# Nanobody design review: nucleoid-associated protein LA_4332

The target is the nucleoid-associated protein LA_4332 from Leptospiraceae.

Target sequence: MFDKIKNFSEILSNMGSFREKMEEVKKRIASIRVVGDAGAGMVTVTASGEGQITNVFINKQLFDADDNKMLEDLVMAATNDALKKAKEATAYEFQSASGGLDFSEISKMFGGKFG

Starting nanobody, numbered sequentially along the chain: QVQLQESGGGSVQAGGSLTLSCAASGYTFGLLITGWFRQAPGKENEGVAAISAGGSSTTYADSVKGRFTISRDNAKDTVYLRMNSLKPEDTAIYYCASLYYDIYREKPIIYWGQGTQVTVSS

Structure prediction before any mutation:
């Protein structure tokens, strides 16, 4: 019998509550919407907690300025800002959920295992 | 994927102090628990300390309670092990490891660092 299977039996006995907690985290992440901004609102980008871009807004003045490099730079900046905010919101959900886990049982797996 | 990099190891005399760092990089958003393990030559690995991603829960091996402190700085994705009152028995390679949860694959994954040597001489 593998030591992994024996060590995981203690975790498996708690997997129902762990799985339920992680399903709750997944639902909260799916509802996350964040807005990245560049150029004082000239470009905004909306991202989901799942990392999908769901909207891009570009002020028409940028298009009419006929400056492709500036437009590209602002879109990149707003997109990166949106992705950063989405990652931060996602990380917060995992941090919040981590306090409700069966910490003593999961940490015993670390203590008894060396890979 | 997540990469863990330990640092801060070295040699110190008994009674001395060291602080180890475990810096996480990559896609770190599903990390739940990070811990420190150690292995001395010819001995089994031993869990040393662990901390939850939110920092609210910690645990320690009995052999290090009162001497070692685990902490984290989530802005830097870094976990620290402050080791005080070091003894020759603390000599080992120290590894950090993190429990990660992939919510889409619905799988826990354990990532390991490469290890850092701590040597305590009398």
């Amino acid at each position: 019998m593998f030591d992994k299977i024996k060590n995981f039996s203690e975790i498996l006995s708690n997997m129902g509550s762990f799985r339920e907690k992680m399903e709750e985290v997944k639902k909260r992440i799916a509802s996350i919407r964040v807005v990245g901004d560049a150029g004082a609102g000239m470009v905004t980008v909306t991202a989901s907690g799942e990392g999908q871009i769901t909207n891009v807004f570009i002020n028409k003045q940028l298009f009419d300025a006929d400056d492709n490099k500036m437009l590209e730079d602002l879109v990149m900046a707003a997109t990166n800002d949106a992705l950063k905010k989405a990652k931060e919101a996602t990380a917060y959900e995992f941090q919040s959920a981590s306090g409700g886990l069966d910490f003593s049982e999961i940490s015993k797996m670390f203590g008894g295992k060396f890979g | 994927q997540v990469q863990l990099q330990e640092s801060g190891g070295g040699s110190v005399q008994a009674g001395g102090s060291l602080t180890l760092s475990c810096a996480a990089s990559g896609y770190t958003f599903g990390l739940l628990i990070t811990g420190w393990f150690r292995q001395a030559p010819g001995k089994e690995n031993e869990g040393v300390a662990a901390i939850s991603a939110g920092g609210s829960s910690t645990t320690y091996a009995d052999s290090v309670k009162g001497r070692f402190t685990i902490s984290r700085d989530n802005a830097k994705d870094t976990v620290y092990l402050r080791m005080n009152s070091l003894k020759p028995e603390d000599t080992a390679i120290y590894y950090c490891a993190s429990l990660y949860y992939d919510i889409y694959r619905e799988k826990p994954i354990i990532y390991w660092g490469q290890g850092t040597q701590v040597t305590v001489s009398s």

Every structure and binding effect described here comes from computational prediction, not from measurement.

## CDR2 and CDR1 along the target's C-terminal region

Trial 1 makes G54->H + Y101->F, and the pair is predicted to bind far worse than the starting design. Originally, the backbone of binder G54 in CDR2 hydrogen-bonds to target S98, while binder Y101 in CDR3 rests against target F18 and M22. The variant has no reliable placement on the target. Histidine may crowd the turn, or the tyrosine hydroxyl may matter, but the effects cannot be separated. The starting design remains the incumbent.

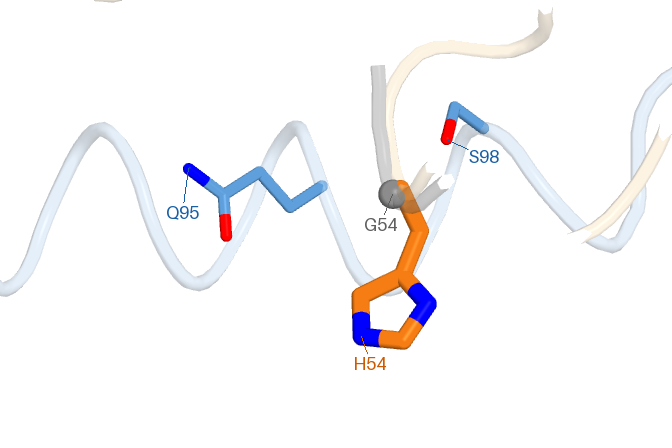
G54->H near target Q95 and S98, with the variant laid onto the earlier pose; old side chains are gray, new ones orange and target residues blue. The close-ups each come from a single predicted structure, whose polar contacts are dashed; the text follows the consensus of the predictions, so the two can differ.

Trial 2, S56->T in CDR2, leaves predicted binding about the same. Serine and threonine both only graze target G99, so the added methyl group seems to have little to engage. The edit is not kept.

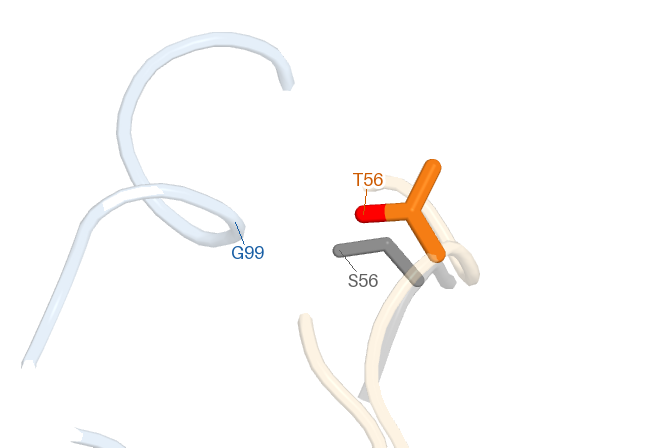
S56->T beside target G99.

In trial 3, I33->P in CDR1 underperforms heavily in silico and is dropped. The isoleucine sits against target F103, I106 and F110, a hydrophobic patch that suits its branched side chain. With proline, no dependable complex emerges. Shorter reach and a constrained backbone without its amide hydrogen are both plausible causes.

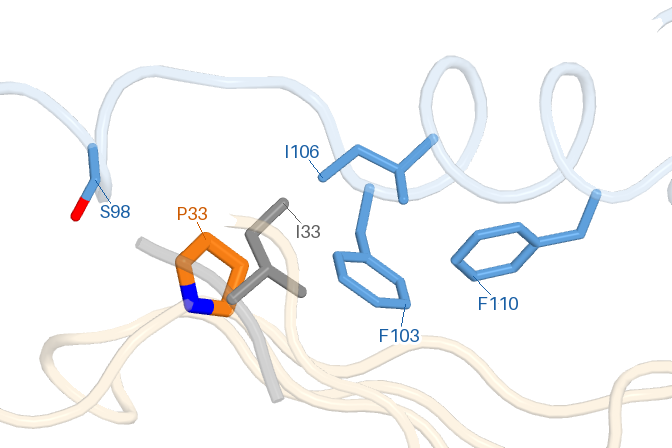
I33->P with target S98, F103, I106 and F110.

Trial 4 tries F29->E in CDR1, which is predicted to bind better. The phenylalanine lies against target K87 and A91; glutamate keeps those contacts and adds T90 on the same helix. A negative charge probably suits the neighborhood of the lysine better than an aromatic ring does, although no salt bridge appears. This design becomes the incumbent.

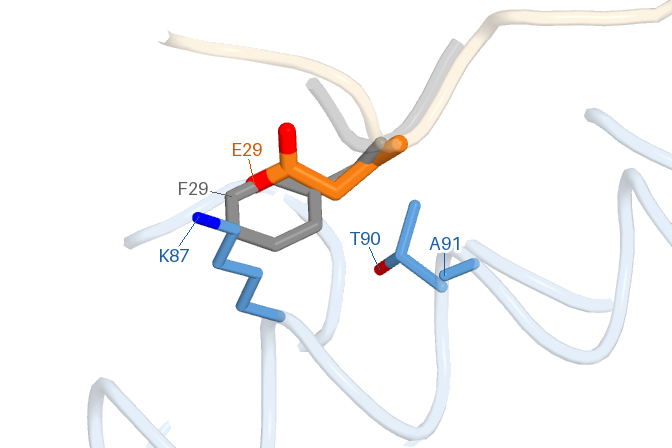
F29->E with target K87, T90 and A91.

Trial 5 introduces S57->E in CDR2, with no appreciable change in predicted binding. Glutamate leans on target F103 just as serine does, and its charge finds no partner. The incumbent keeps serine.

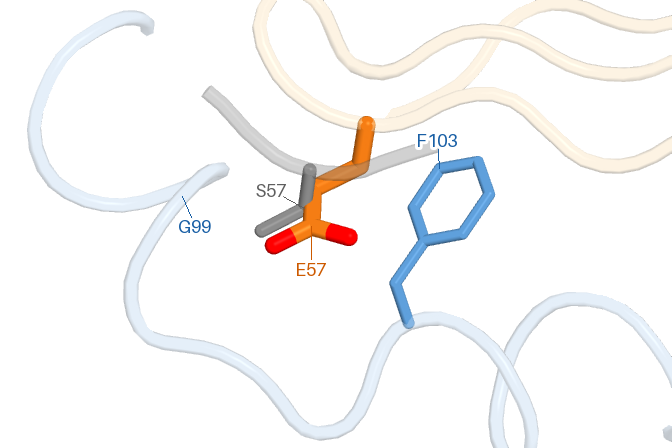
S57->E near target G99 and F103.

## CDR3 and the N-terminal helices

Trial 6, Y101->R, is expected to hurt badly. In the incumbent, this CDR3 tyrosine nestles among target F18, M22 and F94. The arginine variant cannot be positioned with confidence, probably because a flexible, charged side chain is a poor substitute for a ring in such nonpolar surroundings. It is discarded.

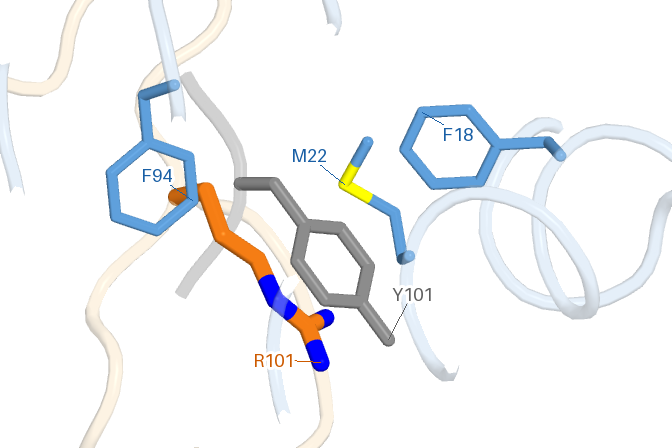
Y101->R with target F18, M22 and F94.

In trial 7, I110->V in CDR3 performs on a par with the incumbent in silico. The isoleucine touches target F110, whereas valine touches target I5, as does binder W112 in this variant. One hydrophobic contact appears to stand in for another, and the edit is not adopted.

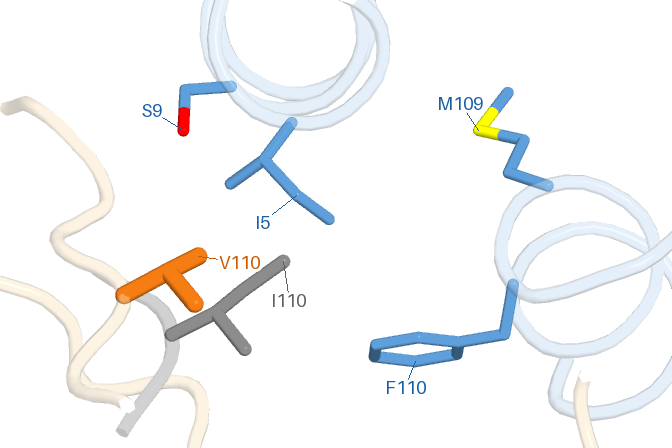
I110->V among target I5, S9, M109 and F110.

Trial 8 makes K107->F in CDR3, and predicted binding holds level. The lysine has no consistent partner, while phenylalanine reaches target S9, E10 and S13. Elsewhere, binder K65 gains a hydrogen bond to the backbone of target G115. The polar surface may offer an aromatic ring little reward, and the incumbent stands.

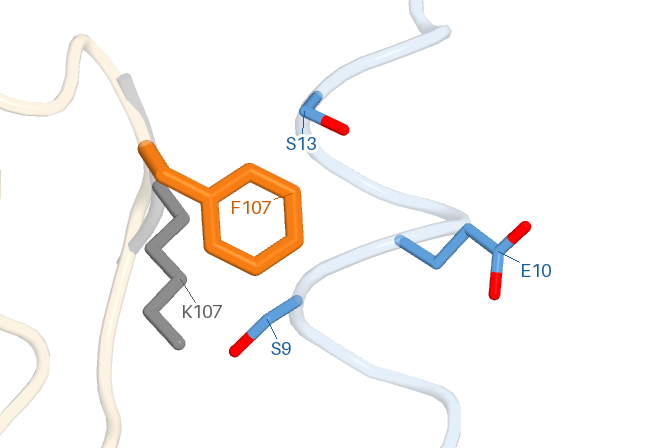
K107->F beside target S9, E10 and S13.

Trial 9 combines S57->G + Y101->S, a pair predicted to bind much worse. It removes the side chain that meets target F103 and the ring that meets target F18, M22 and F94, and the binding arrangement becomes uncertain. Trial 6 makes the lost tyrosine the likelier cause, but the glycine could also contribute. Neither edit is kept.

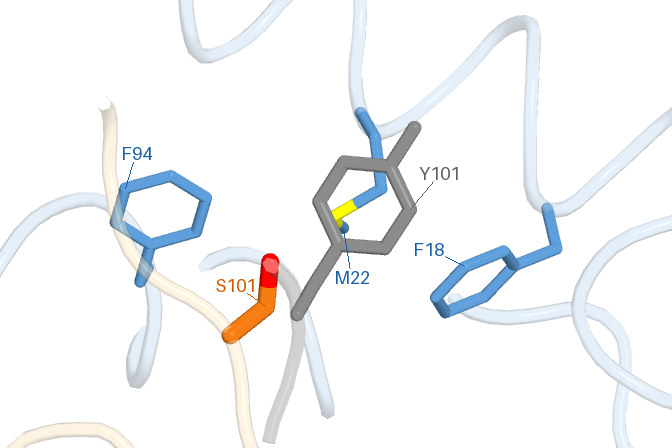
Y101->S with target F18, M22 and F94.

Trial 10, Y101->T, underperforms the incumbent in silico and is set aside. Threonine retains target F94 but loses F18 and M22. Binder E29, L32 and I33 also lose their respective contacts with target T90, L101 and I106. New contacts, from binder N45 to target I5 and from binder I103 and Y104 to target E50, do not make up the difference. The site seems to need a large, mostly nonpolar side chain.

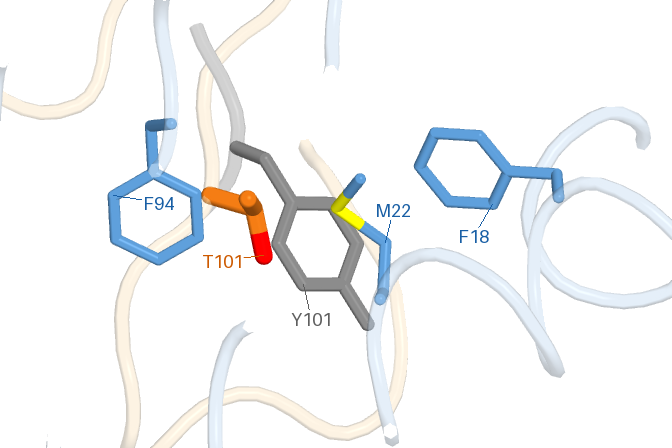
Y101->T with target F18, M22 and F94.

In trial 11, P108->Y in CDR3 is expected to hurt binding. Proline sits against target S9 and L12. Tyrosine keeps S9 and exchanges L12 for S13 and F18, while binder Y101 loses its own contact with target F18. The new ring may be competing with a more useful one, so proline stays.

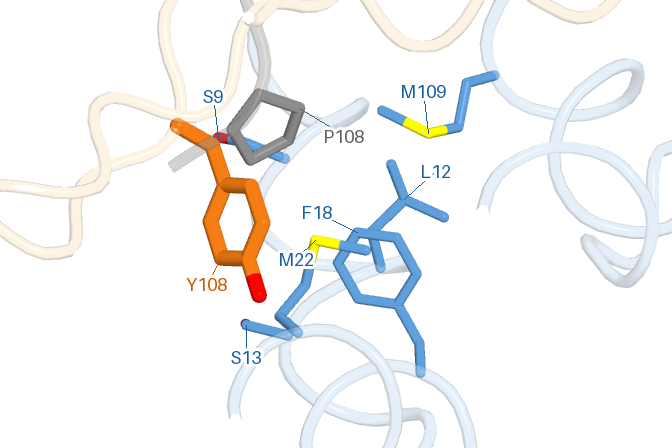
P108->Y with target S9, L12, S13, F18, M22 and M109.

## The surface around target F18, F94 and S98

Trial 12 tests L32->V in CDR1, and predicted binding is essentially unchanged. Leucine lies among target F18, M22, F94, S98 and L101. Valine loses M22 and only brushes the rest, and binder Y101 loses target F94. The thinner contacts do not explain the even result, though a smaller hydrophobic residue is apparently tolerated. The incumbent retains leucine.

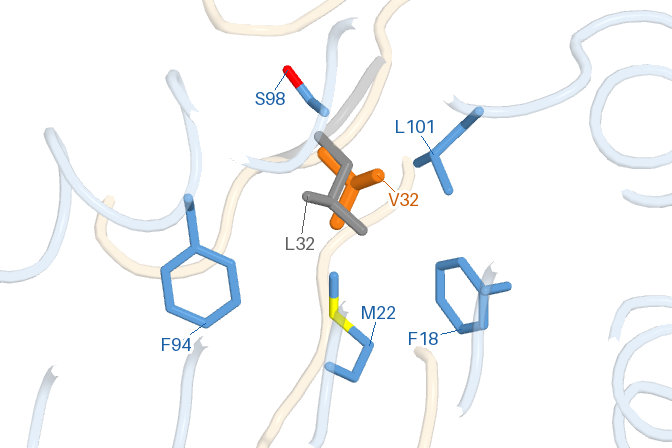
L32->V with target F18, M22, F94, S98 and L101.

Trial 13, P108->A, ties with the incumbent in silico and is not kept. Proline's contacts with target S9 and L12 give way to a backbone hydrogen bond to S9. Binder A97 gains target F110 and binder Y104 gains target K26. Meanwhile, binder Y101 and I103 lose target F94 and I29, respectively, and the salt bridge from binder E106 to target K26 disappears. Together with trial 11, this suggests that compactness matters more here than proline itself.

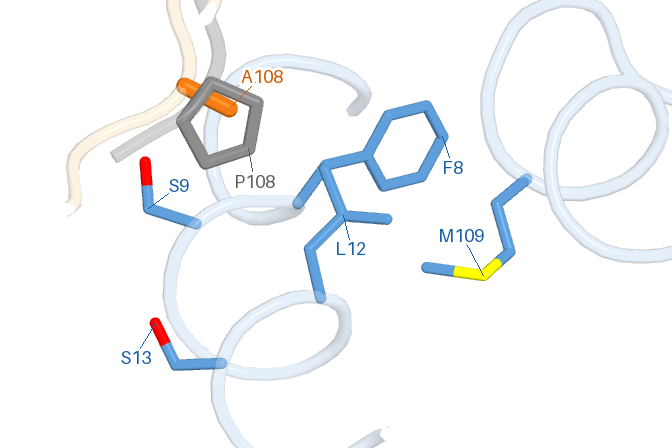
P108->A with target F8, S9, L12, S13 and M109.

Trial 14 makes S52->P in CDR2, which is expected neither to help nor to hurt. Serine contacts target S98 and F103, but proline only skims S98. Binder I33, S57 and L99 lose target I106, F103 and F110, respectively, while binder P108 gains target F18 and binder W112 gains target I5. These shifts may offset one another, and the incumbent is unchanged.

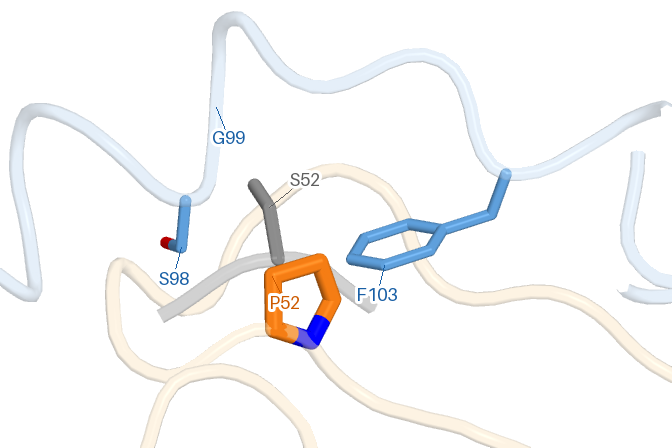
S52->P near target S98, G99 and F103.

In trial 15, S52->W + S57->W is predicted to bind about as well as the incumbent. Binder W52 keeps serine's partners, target S98 and F103, adds A97 and L101, and hydrogen-bonds to the backbone of F94 and Q95. Binder W57 adds target I106 to F103.

The pose shifts, however. Binder L32 loses target L101, binder I33 trades target F103 for F8, binder F37 trades target F114 for I5, and binder A50 gains target F110. The bulky rings seem to rearrange the interface without improving it, and neither is carried forward.

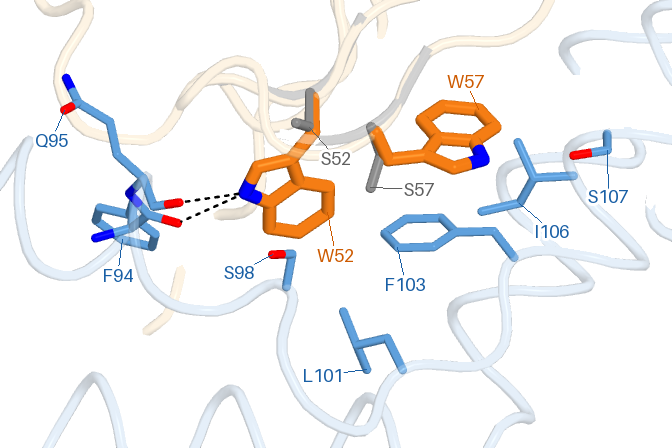
S52->W + S57->W with target F94, Q95, S98, L101, F103, I106 and S107, the old binder laid onto the new pose.

Trial 16, L32->K, falls far below the incumbent in silico and is rejected. Lysine replaces the leucine surrounded by target F18, M22, F94, S98 and L101, and no trustworthy pose results. Since valine is tolerated, the likely problem is burying a charge in this largely hydrophobic site.

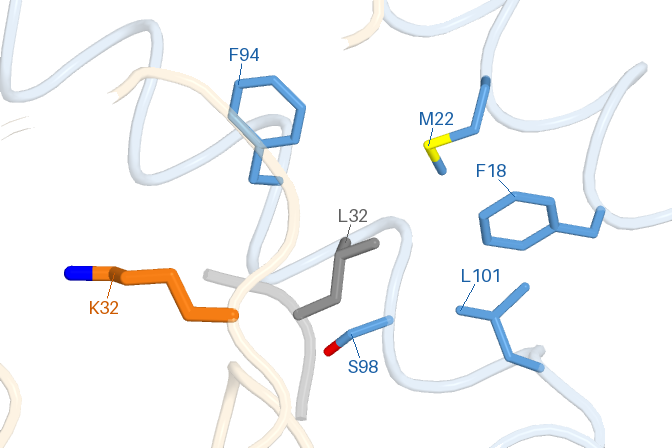
L32->K with target F18, M22, F94, S98 and L101.

## The C-terminal phenylalanines and the interface rim

Trial 17 pairs T59->N + I110->W, with no clear effect on predicted binding. In CDR2, asparagine keeps threonine's contacts with target F103 and F114 and adds S107. In CDR3, tryptophan keeps target F110, adds I5, F8 and M109, and hydrogen-bonds to S9. Binder A50 and W112 gain target F110 and I5, respectively, but binder F37 loses target F114 and binder L99 loses target F110. The gains may come partly at the expense of neighbors, and the pair is not adopted.

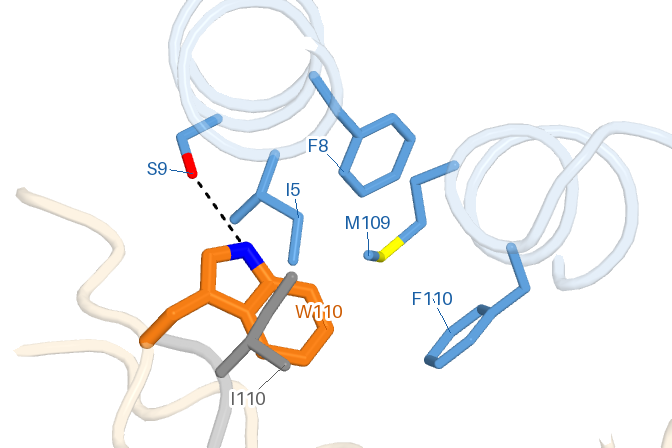
I110->W with target I5, F8, S9, M109 and F110.

Trial 18 introduces G35->Y in CDR1, which outperforms the incumbent in silico. Glycine makes no stable contact, whereas tyrosine lies against target F103, S107, F110 and F114 and hydrogen-bonds to the F103 backbone. Binder G47 gains a backbone-to-backbone hydrogen bond with target K113, and binder P108 reaches target F18. Binder I33, F37 and L99 give up target I106, F114 and F110, respectively.

The ring probably fills unused space among the phenylalanines, with its hydroxyl anchoring it. The new incumbent carries F29->E + G35->Y.

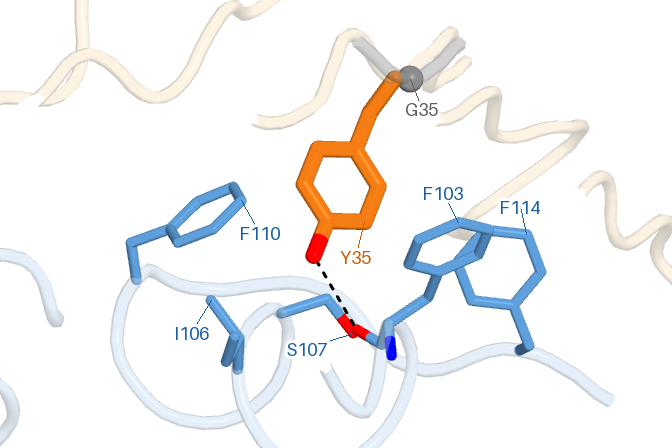
G35->Y with target F103, I106, S107, F110 and F114.

Trial 19 makes I51->R + E106->Q, and the combination is predicted to bind better. In CDR2, arginine only grazes target F103, as isoleucine does. In CDR3, glutamine gives up glutamate's salt bridge to target K26 and remains in marginal contact. These local changes do not explain the gain.

Elsewhere, binder Y35 gains a hydrogen bond to the backbone of target S107, binder A50 meets target F114, and the backbone of binder G54 bonds to target S98. The benefit may therefore be indirect, and neither edit can be credited alone. Both are kept.

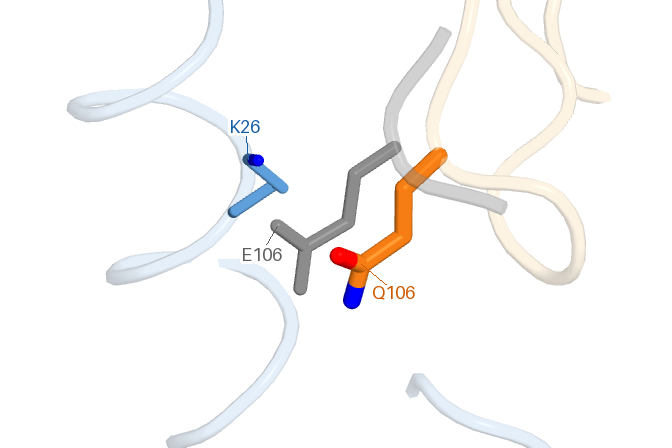
E106->Q beside target K26.

## The assembled interface

The best design overall carries F29->E + G35->Y + I51->R + E106->Q. It is predicted to bind far better than the starting nanobody, with a confidently modelled interface.

Final sequence: QVQLQESGGGSVQAGGSLTLSCAASGYTEGLLITYWFRQAPGKENEGVAARSAGGSSTTYADSVKGRFTISRDNAKDTVYLRMNSLKPEDTAIYYCASLYYDIYRQKPIIYWGQGTQVTVSS

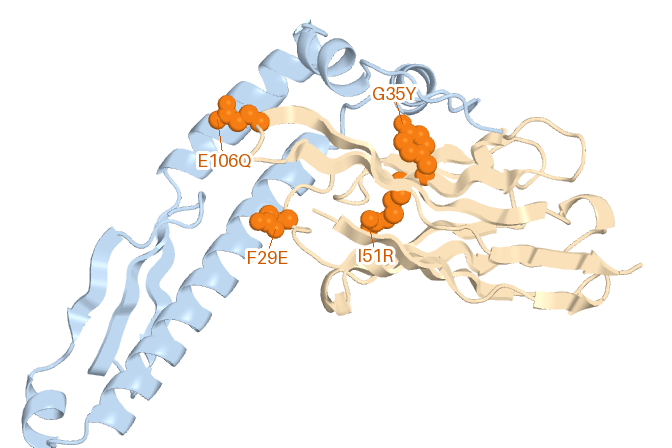
The final complex, with the target pale blue, the binder pale orange and the side chains that differ from the start as orange spheres.

## What this target wants from a binder

The predictions favor a binder that covers two hydrophobic patches. At target F18, M22 and F94, they favor tyrosine at binder position 101 and an aliphatic residue, leucine or valine, at 32. At target F103, F110 and F114, they favor tyrosine at binder position 35, which combines ring contacts with hydrogen bonds to the target backbone, alongside the retained I33.

At the edges, glutamate is preferred to phenylalanine at binder position 29, near target K87, and a compact residue suits binder position 108, near target S9 and L12. Binder R51 and Q106 are supported only as a pair, though they suggest that the salt bridge to target K26 is dispensable. Binder G54, whose backbone bonds to target S98, is prudently left alone, although it is never tested by itself.

Binder positions 52, 56, 57, 59, 107 and 110 tolerate substitution in at least some combinations, but extra contacts there bring no predicted gain. The predictions argue against a positive charge at binder position 32 or 101, a small polar residue at 101, proline at 33 and a bulky ring at 108.